A binder for this site on an EAL domain-containing protein from Planctomycetota faces mixed chemistry: hydrophobic side chains on and beside a set of strands, charged residues around them, and a glycine-rich loop that offers mostly backbone.

Target sequence: MDTKVVLDELMELLEKNGVKIRKDSLGGGGSGLCKLKEGYFFFWDIDSNSYENALNCARAVKEIVDIETIYLRPEVREFIENH

Starting nanobody sequence: QLQLQESGPGLVKPSETLSLTCTVSGGSSSFSSLIWGWIRQPPGKGLEWIGHILGPEITDYNPSLENRVTISVDTSKNQFSLKLSSVTAADTAVYYCARYGPGPGGGPRVAYRGQGTLVTVSS

Predicted structure:
Amino acid sequence: MDTKVVLDELMELLEKNGVKIRKDSLGGGGSGLCKLKEGYFFFWDIDSNSYENALNCARAVKEIVDIETIYLRPEVREFIENH
Amino acid sequence: QLQLQESGPGLVKPSETLSLTCTVSGGSSSFSSLIWGWIRQPPGKGLEWIGHILGPEITDYNPSLENRVTISVDTSKNQFSLKLSSVTAADTAVYYCARYGPGPGGGPRVAYRGQGTLVTVSS
Repeated sequence: MDTKVVLDELMELLEKNGVKIRKDSLGGGGSGLCKLKEGYFFFWDIDSNSYENALNCARAVKEIVDIETIYLRPEVREFIENH
Repeated sequence: QLQLQESGPGLVKPSETLSLTCTVSGGSSSFSSLIWGWIRQPPGKGLEWIGHILGPEITDYNPSLENRVTISVDTSKNQFSLKLSSVTAADTAVYYCARYGPGPGGGPRVAYRGQGTLVTVSS
């Protein structure tokens, strides 16, 4: 499984649903969903590995998107459901 | 290792402005990409969120304080500040600066906190 491809698809899904992506050096362990006054942001921490960022992104997707109402590639759907 | 240190006067007169600075050291993160904020604990009471700021651009304040509070950032000095105007005895508290991160349900949560500094409002 290509975690980087899964991460890219998850972030695209978040963007389609109004979440802003902020990619930066956050010191490791800084990725995740934050609701701020301006709306939802997903923080992508370049100091973390692709799997950790994908895990946190999948958790963010579960908060934002009703995945039962959309098509997802089987690998992506499985990643979201197992995390 | 990330460290946050509060500084400022420990005694403020009623009706004046409480002004604190948090100096951030250690860590290699982009200061302007992080969420910084202030919380306080009045004597014998629980913690109260004051507000937070994402870089110099997005502020969110506790509605009960928003008329009196300003949080600002100086990225060149790795510092952020709190100004609370028109203080009364009710503003006596231990004030903490903090770095926020992702939390349950998307609500930001305190990830790192300073030691705190007591500010007393008294004549």

All structures and binding outcomes here are predictions from modelled complexes, not measurements. Numbering runs sequentially along each chain and follows no antibody scheme.

Initially, the nanobody's CDR1 loop meets target D24 to L26, while its I35 and L54 share target L36 and F43. CDR3 lies along target G30 to K35. Each step makes substitutions in the working design, the best nanobody so far.

## Step 1: D60I

Problem: Is D60I expected to increase the binder's affinity for the target?

Solution: No; a large decrease is expected. D60 in CDR2 rests against target K37, and with isoleucine the model cannot place the binder reliably. An acidic group probably suits this lysine neighbour better than a hydrocarbon does.

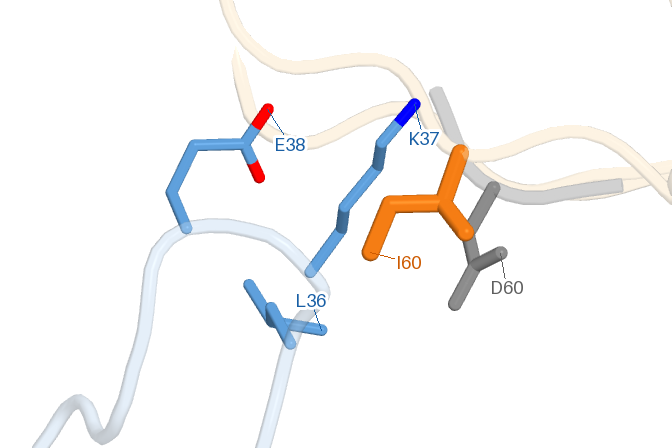
D60I beside target L36, K37 and E38, with the old side chain gray, the new one orange and target residues blue. These views use one predicted model apiece and draw its polar contacts as dashes; some don't hold up in repeat predictions, and the text doesn't count them.

## Step 2: S29A and L54F

Problem: Does the S29A, L54F variant hold the target more tightly?

Solution: The prediction says yes, and it becomes the working design. Binder F54 keeps leucine's contacts with target L36 and F43 and adds F41. Binder A29 still touches target L26 but gives up serine's hydrogen bond to its backbone. Binder S30 also loses a hydrogen bond to target D24, and binder E57 its salt bridge to target R22. Broader aromatic packing may outweigh these losses, though neither substitution is tested alone.

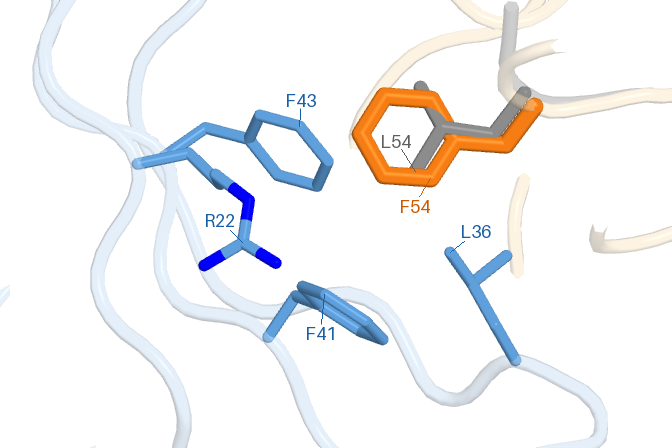
L54F among target R22, L36, F41 and F43.

## Step 3: S33N and T59Y

Problem: What is the call on S33N with T59Y: keep, cut or indifferent?

Solution: Cut; predicted binding worsens. Binder S33 hydrogen-bonds to target D24, which the longer asparagine only grazes, and neighbouring CDR1 residues lose contact with target S25 and L26. Binder position 59 merely brushes target K37 either way, so a disturbed CDR1 is the likelier cause.

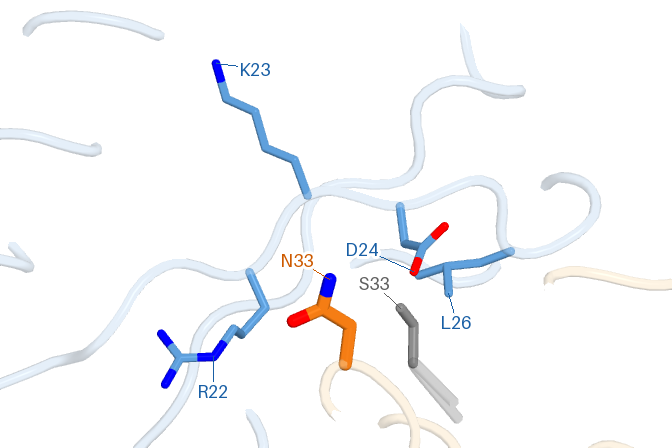
S33N near target R22, K23, D24 and L26.

## Step 4: E57Y

Problem: If we make E57Y, do we lose affinity?

Solution: Yes, predicted affinity falls sharply. Binder E57 only skims target E38, and tyrosine finds no lasting partner. The contacts do not explain the loss.

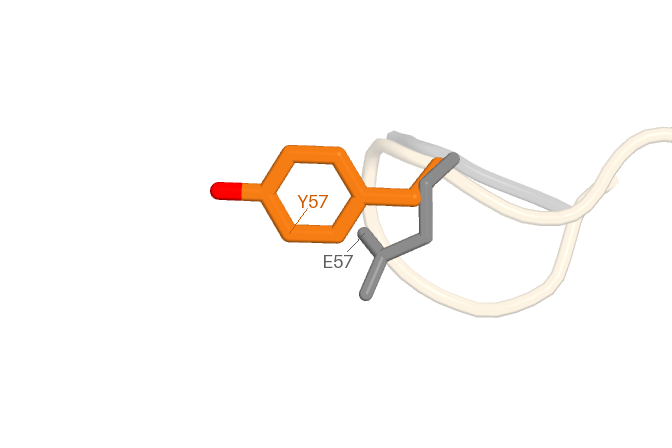
E57Y, with no target residue near enough to draw.

## Step 5: A29V and R99V

Problem: Are A29V and R99V expected to increase affinity?

Solution: No; a large decrease is expected. Binder A29 touches target L26 and binder R99 hydrogen-bonds to that residue's backbone, but the variant has no dependable bound arrangement. Valine cannot replace arginine's side-chain bond and may crowd position 29; either could be responsible.

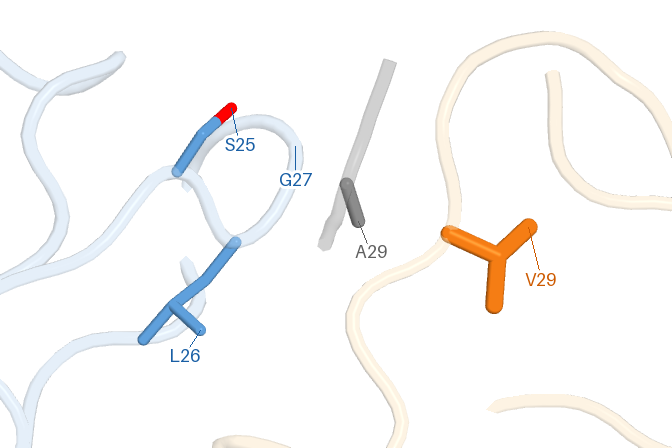
A29V, laid onto the earlier design's pose, beside target S25, L26 and G27.

## Step 6: S30N and I35M

Problem: Does the S30N, I35M variant grip the target more tightly?

Solution: Seemingly not; its modelled grip loosens. Binder N30 preserves the backbone hydrogen bond with target S25. However, binder I35 spans target C34, L36 and F43, while methionine reaches only L36, suggesting a poorer fit.

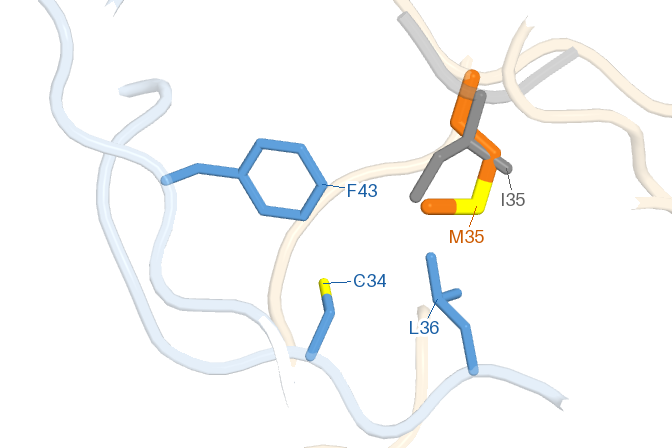
I35M beside target C34, L36 and F43.

## Step 7: I35L

Problem: Keep, cut or indifferent for I35L?

Solution: Cut; predicted binding is far worse. Like methionine, leucine retains target L36 and loses C34 and F43. Leucine and isoleucine are equal in size, so shape seems decisive: isoleucine branches closer to the backbone.

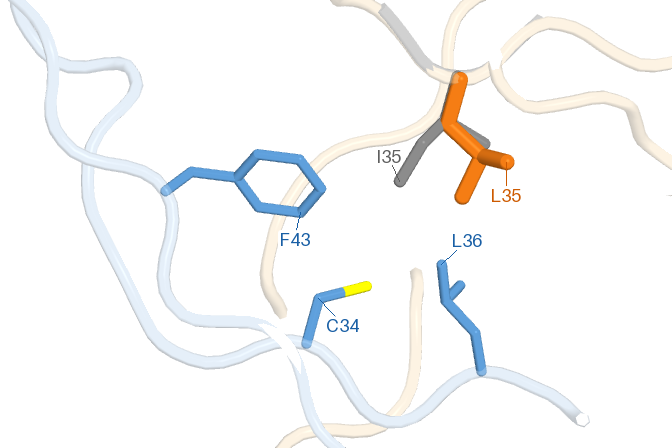
I35L beside target C34, L36 and F43.

## Step 8: F54W and G106W

Problem: Do F54W and G106W together cost us affinity?

Solution: Yes, computed affinity drops steeply. Binder W54 keeps phenylalanine's partners and adds target R22. Binder W106 retains the backbone bond with target K35, touches L33 and hydrogen-bonds to E63. These gains do not account for the result, although two bulky rings might strain the fit.

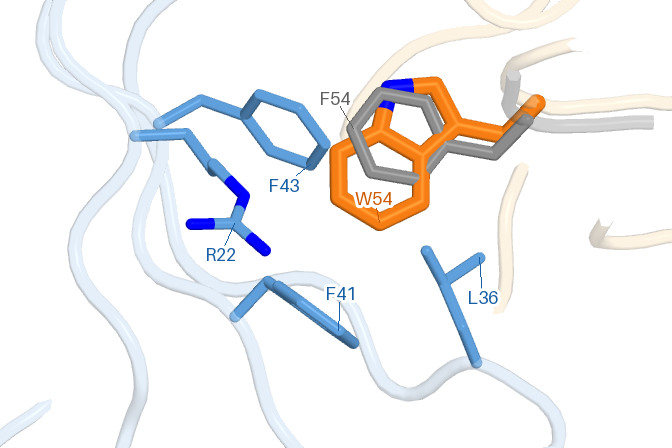
F54W among target R22, L36, F41 and F43.

## Step 9: A29N and G103M

Problem: Should we expect higher affinity from A29N with G103M?

Solution: No; a large decrease is expected. Beforehand, binder A29 lies against target L26 and binder G103 grazes target L33; afterwards, the binder's placement is uncertain. Both substitutions enlarge small residues, so either might distort its loop.

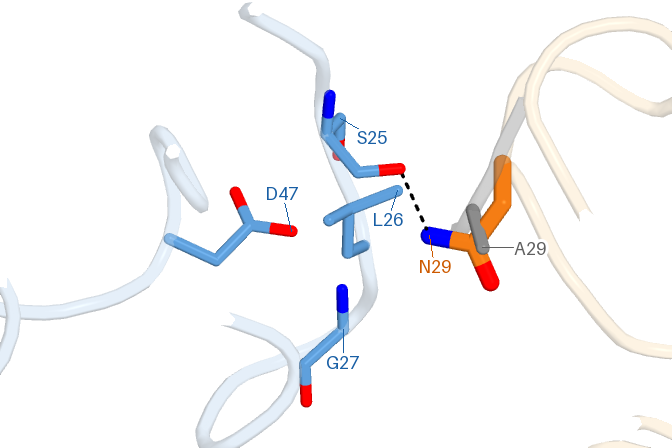
A29N near target S25, L26, G27 and D47.

## Step 10: G101L

Problem: Does the G101L variant hold on more tightly?

Solution: In the model, yes, and G101L joins the working design. Glycine brushes target C34, whereas leucine brushes G29 and G30, and binder P108 now settles against target C34. The benefit may be indirect, arising from the shape of CDR3.

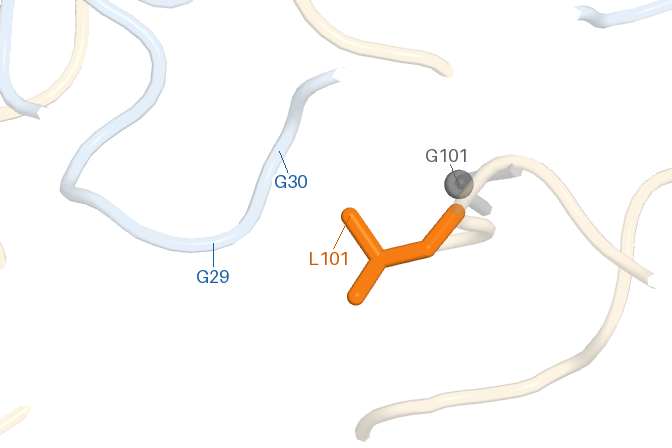
G101L beside target G29 and G30.

## Step 11: A29S and G105E

Problem: What is the call on A29S with G105E?

Solution: Cut; predicted binding worsens. Binder position 29 stays against target L26, and position 105 remains at the fringe of target E63. Repulsion between the two glutamates is plausible, but the unchanged contacts cannot confirm it.

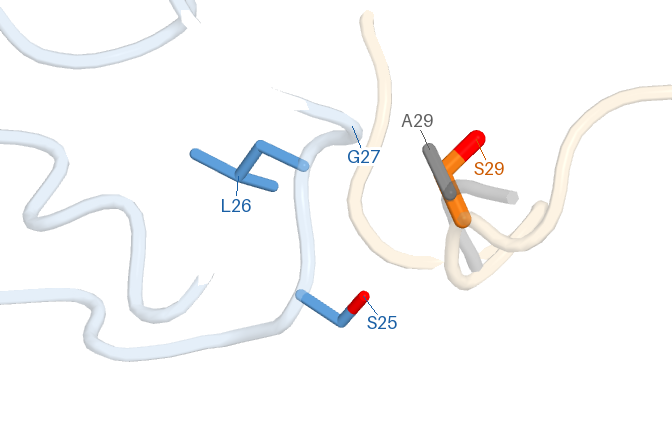
A29S beside target S25, L26 and G27.

## Step 12: S30G and F54Q

Problem: If we make S30G and F54Q, do we lose affinity?

Solution: Yes, predicted affinity falls greatly. In the current working design, S30 hydrogen-bonds to target D24 and S25, and F54 covers target R22, L36, F41 and F43. The variant yields no convincing complex. Polar glutamine probably suits that largely hydrophobic patch poorly, and glycine may also loosen CDR1.

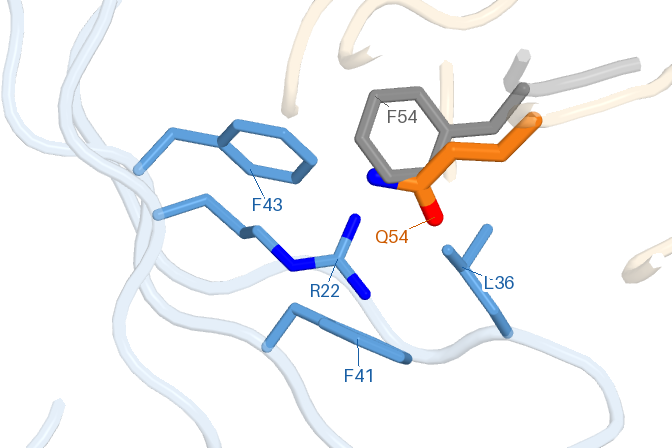
F54Q among target R22, L36, F41 and F43.

## Step 13: S33L and P108G

Problem: Are S33L and P108G expected to raise affinity?

Solution: No; a large decrease is expected. Binder S33 bonds to target D24 and binder P108 rests on target C34, whereas the variant cannot be positioned with confidence. Leucine lacks serine's hydroxyl and glycine lacks proline's rigidity, and either loss could matter.

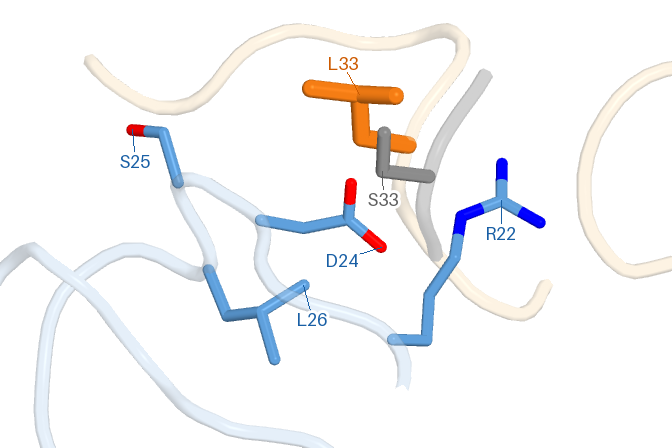
S33L near target R22, D24, S25 and L26.

## Step 14: F31I

Problem: Does F31I tighten the binder's hold?

Solution: Seemingly not; the modelled grip loosens greatly. Neither side chain makes sustained contact with the target, yet binder S30 loses its backbone bond with target S25. Binder F31 may support the conformation of CDR1.

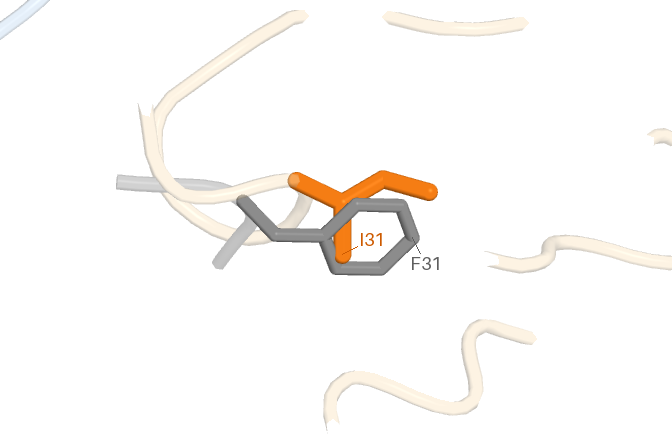
F31I, with no target residue close enough to show.

## Step 15: T59V and A111G

Problem: Keep, cut or indifferent for T59V with A111G?

Solution: Keep; predicted binding improves, and both enter the working design. Binder position 59 still only grazes target K37, and position 111 has no stable contact before or after. Elsewhere, binder D60 gains contact with target L36 and a hydrogen bond to the K37 backbone, while binder I35 regains target C34. The pair may help seat the loops, though their shares cannot be separated.

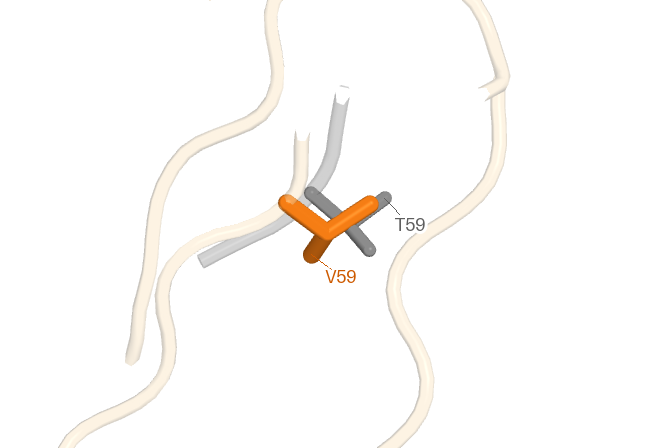
T59V, with no target residue within drawing range.

## Step 16: D60G

Problem: If we make D60G, do we lose affinity?

Solution: Yes, predicted affinity falls. Glycine gives up aspartate's packing on target L36 and K37 and its bond to the K37 backbone. Together with D60I, this suggests that the carboxylate matters.

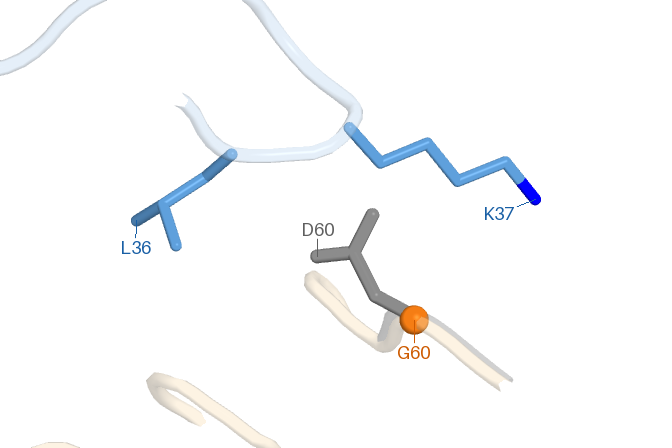
D60G beside target L36 and K37.

## Step 17: P102Y

Problem: Is P102Y expected to increase affinity?

Solution: No; a large decrease is expected. Tyrosine keeps proline's contacts with target G30, S31, G32 and C34 and adds F43, while the binder's G105 backbone bonds to target E63. But binder I35 loses target C34 and L36, and binder F54 loses target F41. The larger ring appears to disrupt the central packing.

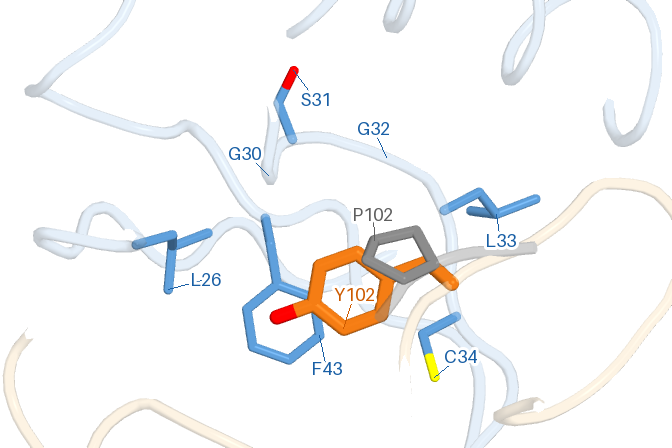
P102Y with target L26, G30 to C34, and F43.

## Step 18: S28H and G106F

Problem: Does the S28H, G106F variant hold the target more tightly?

Solution: Seemingly not; its predicted grip stays similar, so neither is adopted. Both positions keep their backbone bonds, to target S25 and K35 respectively. Binder F106 adds contact with target L33 and E63, and binder S30 bonds again to target D24. Meanwhile, the contacts that binder I35 and D60 gained in step 15 disappear, perhaps cancelling the benefit.

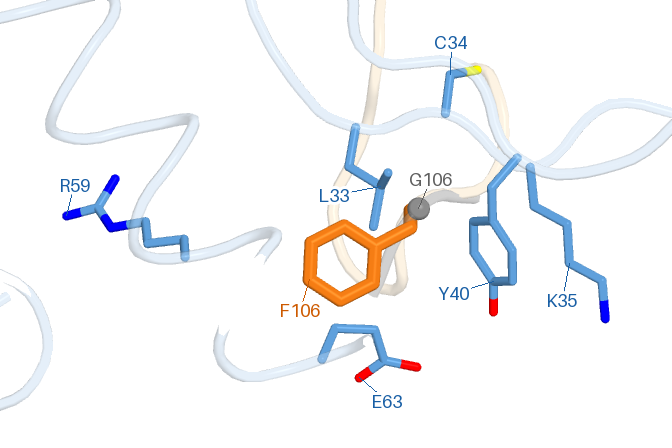
G106F near target L33, C34, K35, Y40, R59 and E63.

## Step 19: A29S and S33A

Problem: What is the call on A29S with S33A?

Solution: Indifferent; predicted binding is flat, and the working design stands. Binder S29 adds hydrogen bonds to the backbone of target L26 and G27. Binder A33 touches target D24 without serine's hydrogen bond, and binder S28 loses its bond to target S25. Gains and losses may balance.

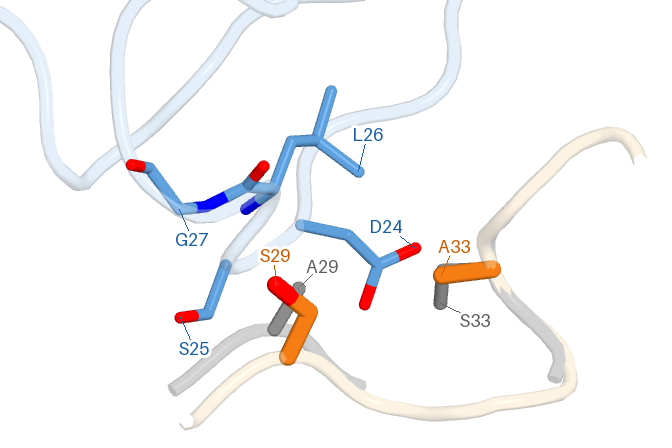
A29S and S33A beside target D24, S25, L26 and G27.

## What the target wants

The best design carries S29A, L54F, T59V, G101L and A111G, and is predicted to bind far better than the starting nanobody.

Final sequence: QLQLQESGPGLVKPSETLSLTCTVSGGSASFSSLIWGWIRQPPGKGLEWIGHIFGPEIVDYNPSLENRVTISVDTSKNQFSLKLSSVTAADTAVYYCARYLPGPGGGPRVGYRGQGTLVTVSS

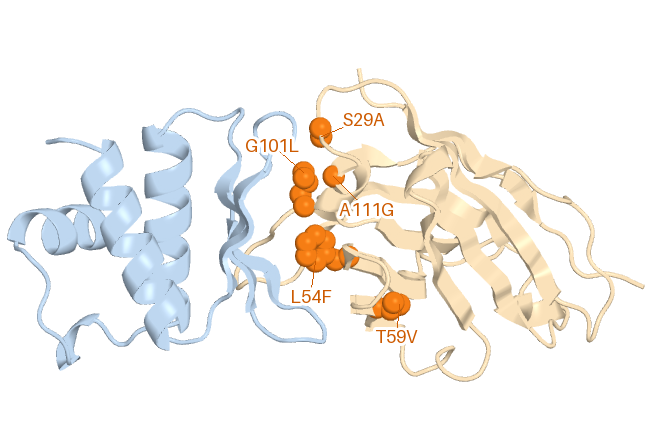
The final complex, with the target pale blue, the binder pale orange and side chains that differ from the start as orange spheres.

The predictions favor a closely fitted hydrophobic centre: isoleucine at binder position 35 against target C34, L36 and F43, phenylalanine at 54 across target R22, L36, F41 and F43, and proline at 102 against the target's glycine-rich loop.

Around that centre, they favor hydrogen bonds to the target's backbone, from binder D60 to K37, S30 to S25, R99 to L26 and G106 to K35. Binder positions 29 and 33 fare best as alanine or serine, beside target L26 and D24. Binder residues with little direct contact count too: the models prefer F31, E57, L101 and the V59, G111 pair.

The changes to avoid are reshaping binder I35, removing the acid at 60 and putting tyrosine at 102. Variants with tryptophan or glutamine at 54, or larger residues at 29 or 33, also fare worse, though always alongside a second substitution. Extra contacts from bulky side chains are no guarantee of tighter predicted binding, especially when the existing packing gives way.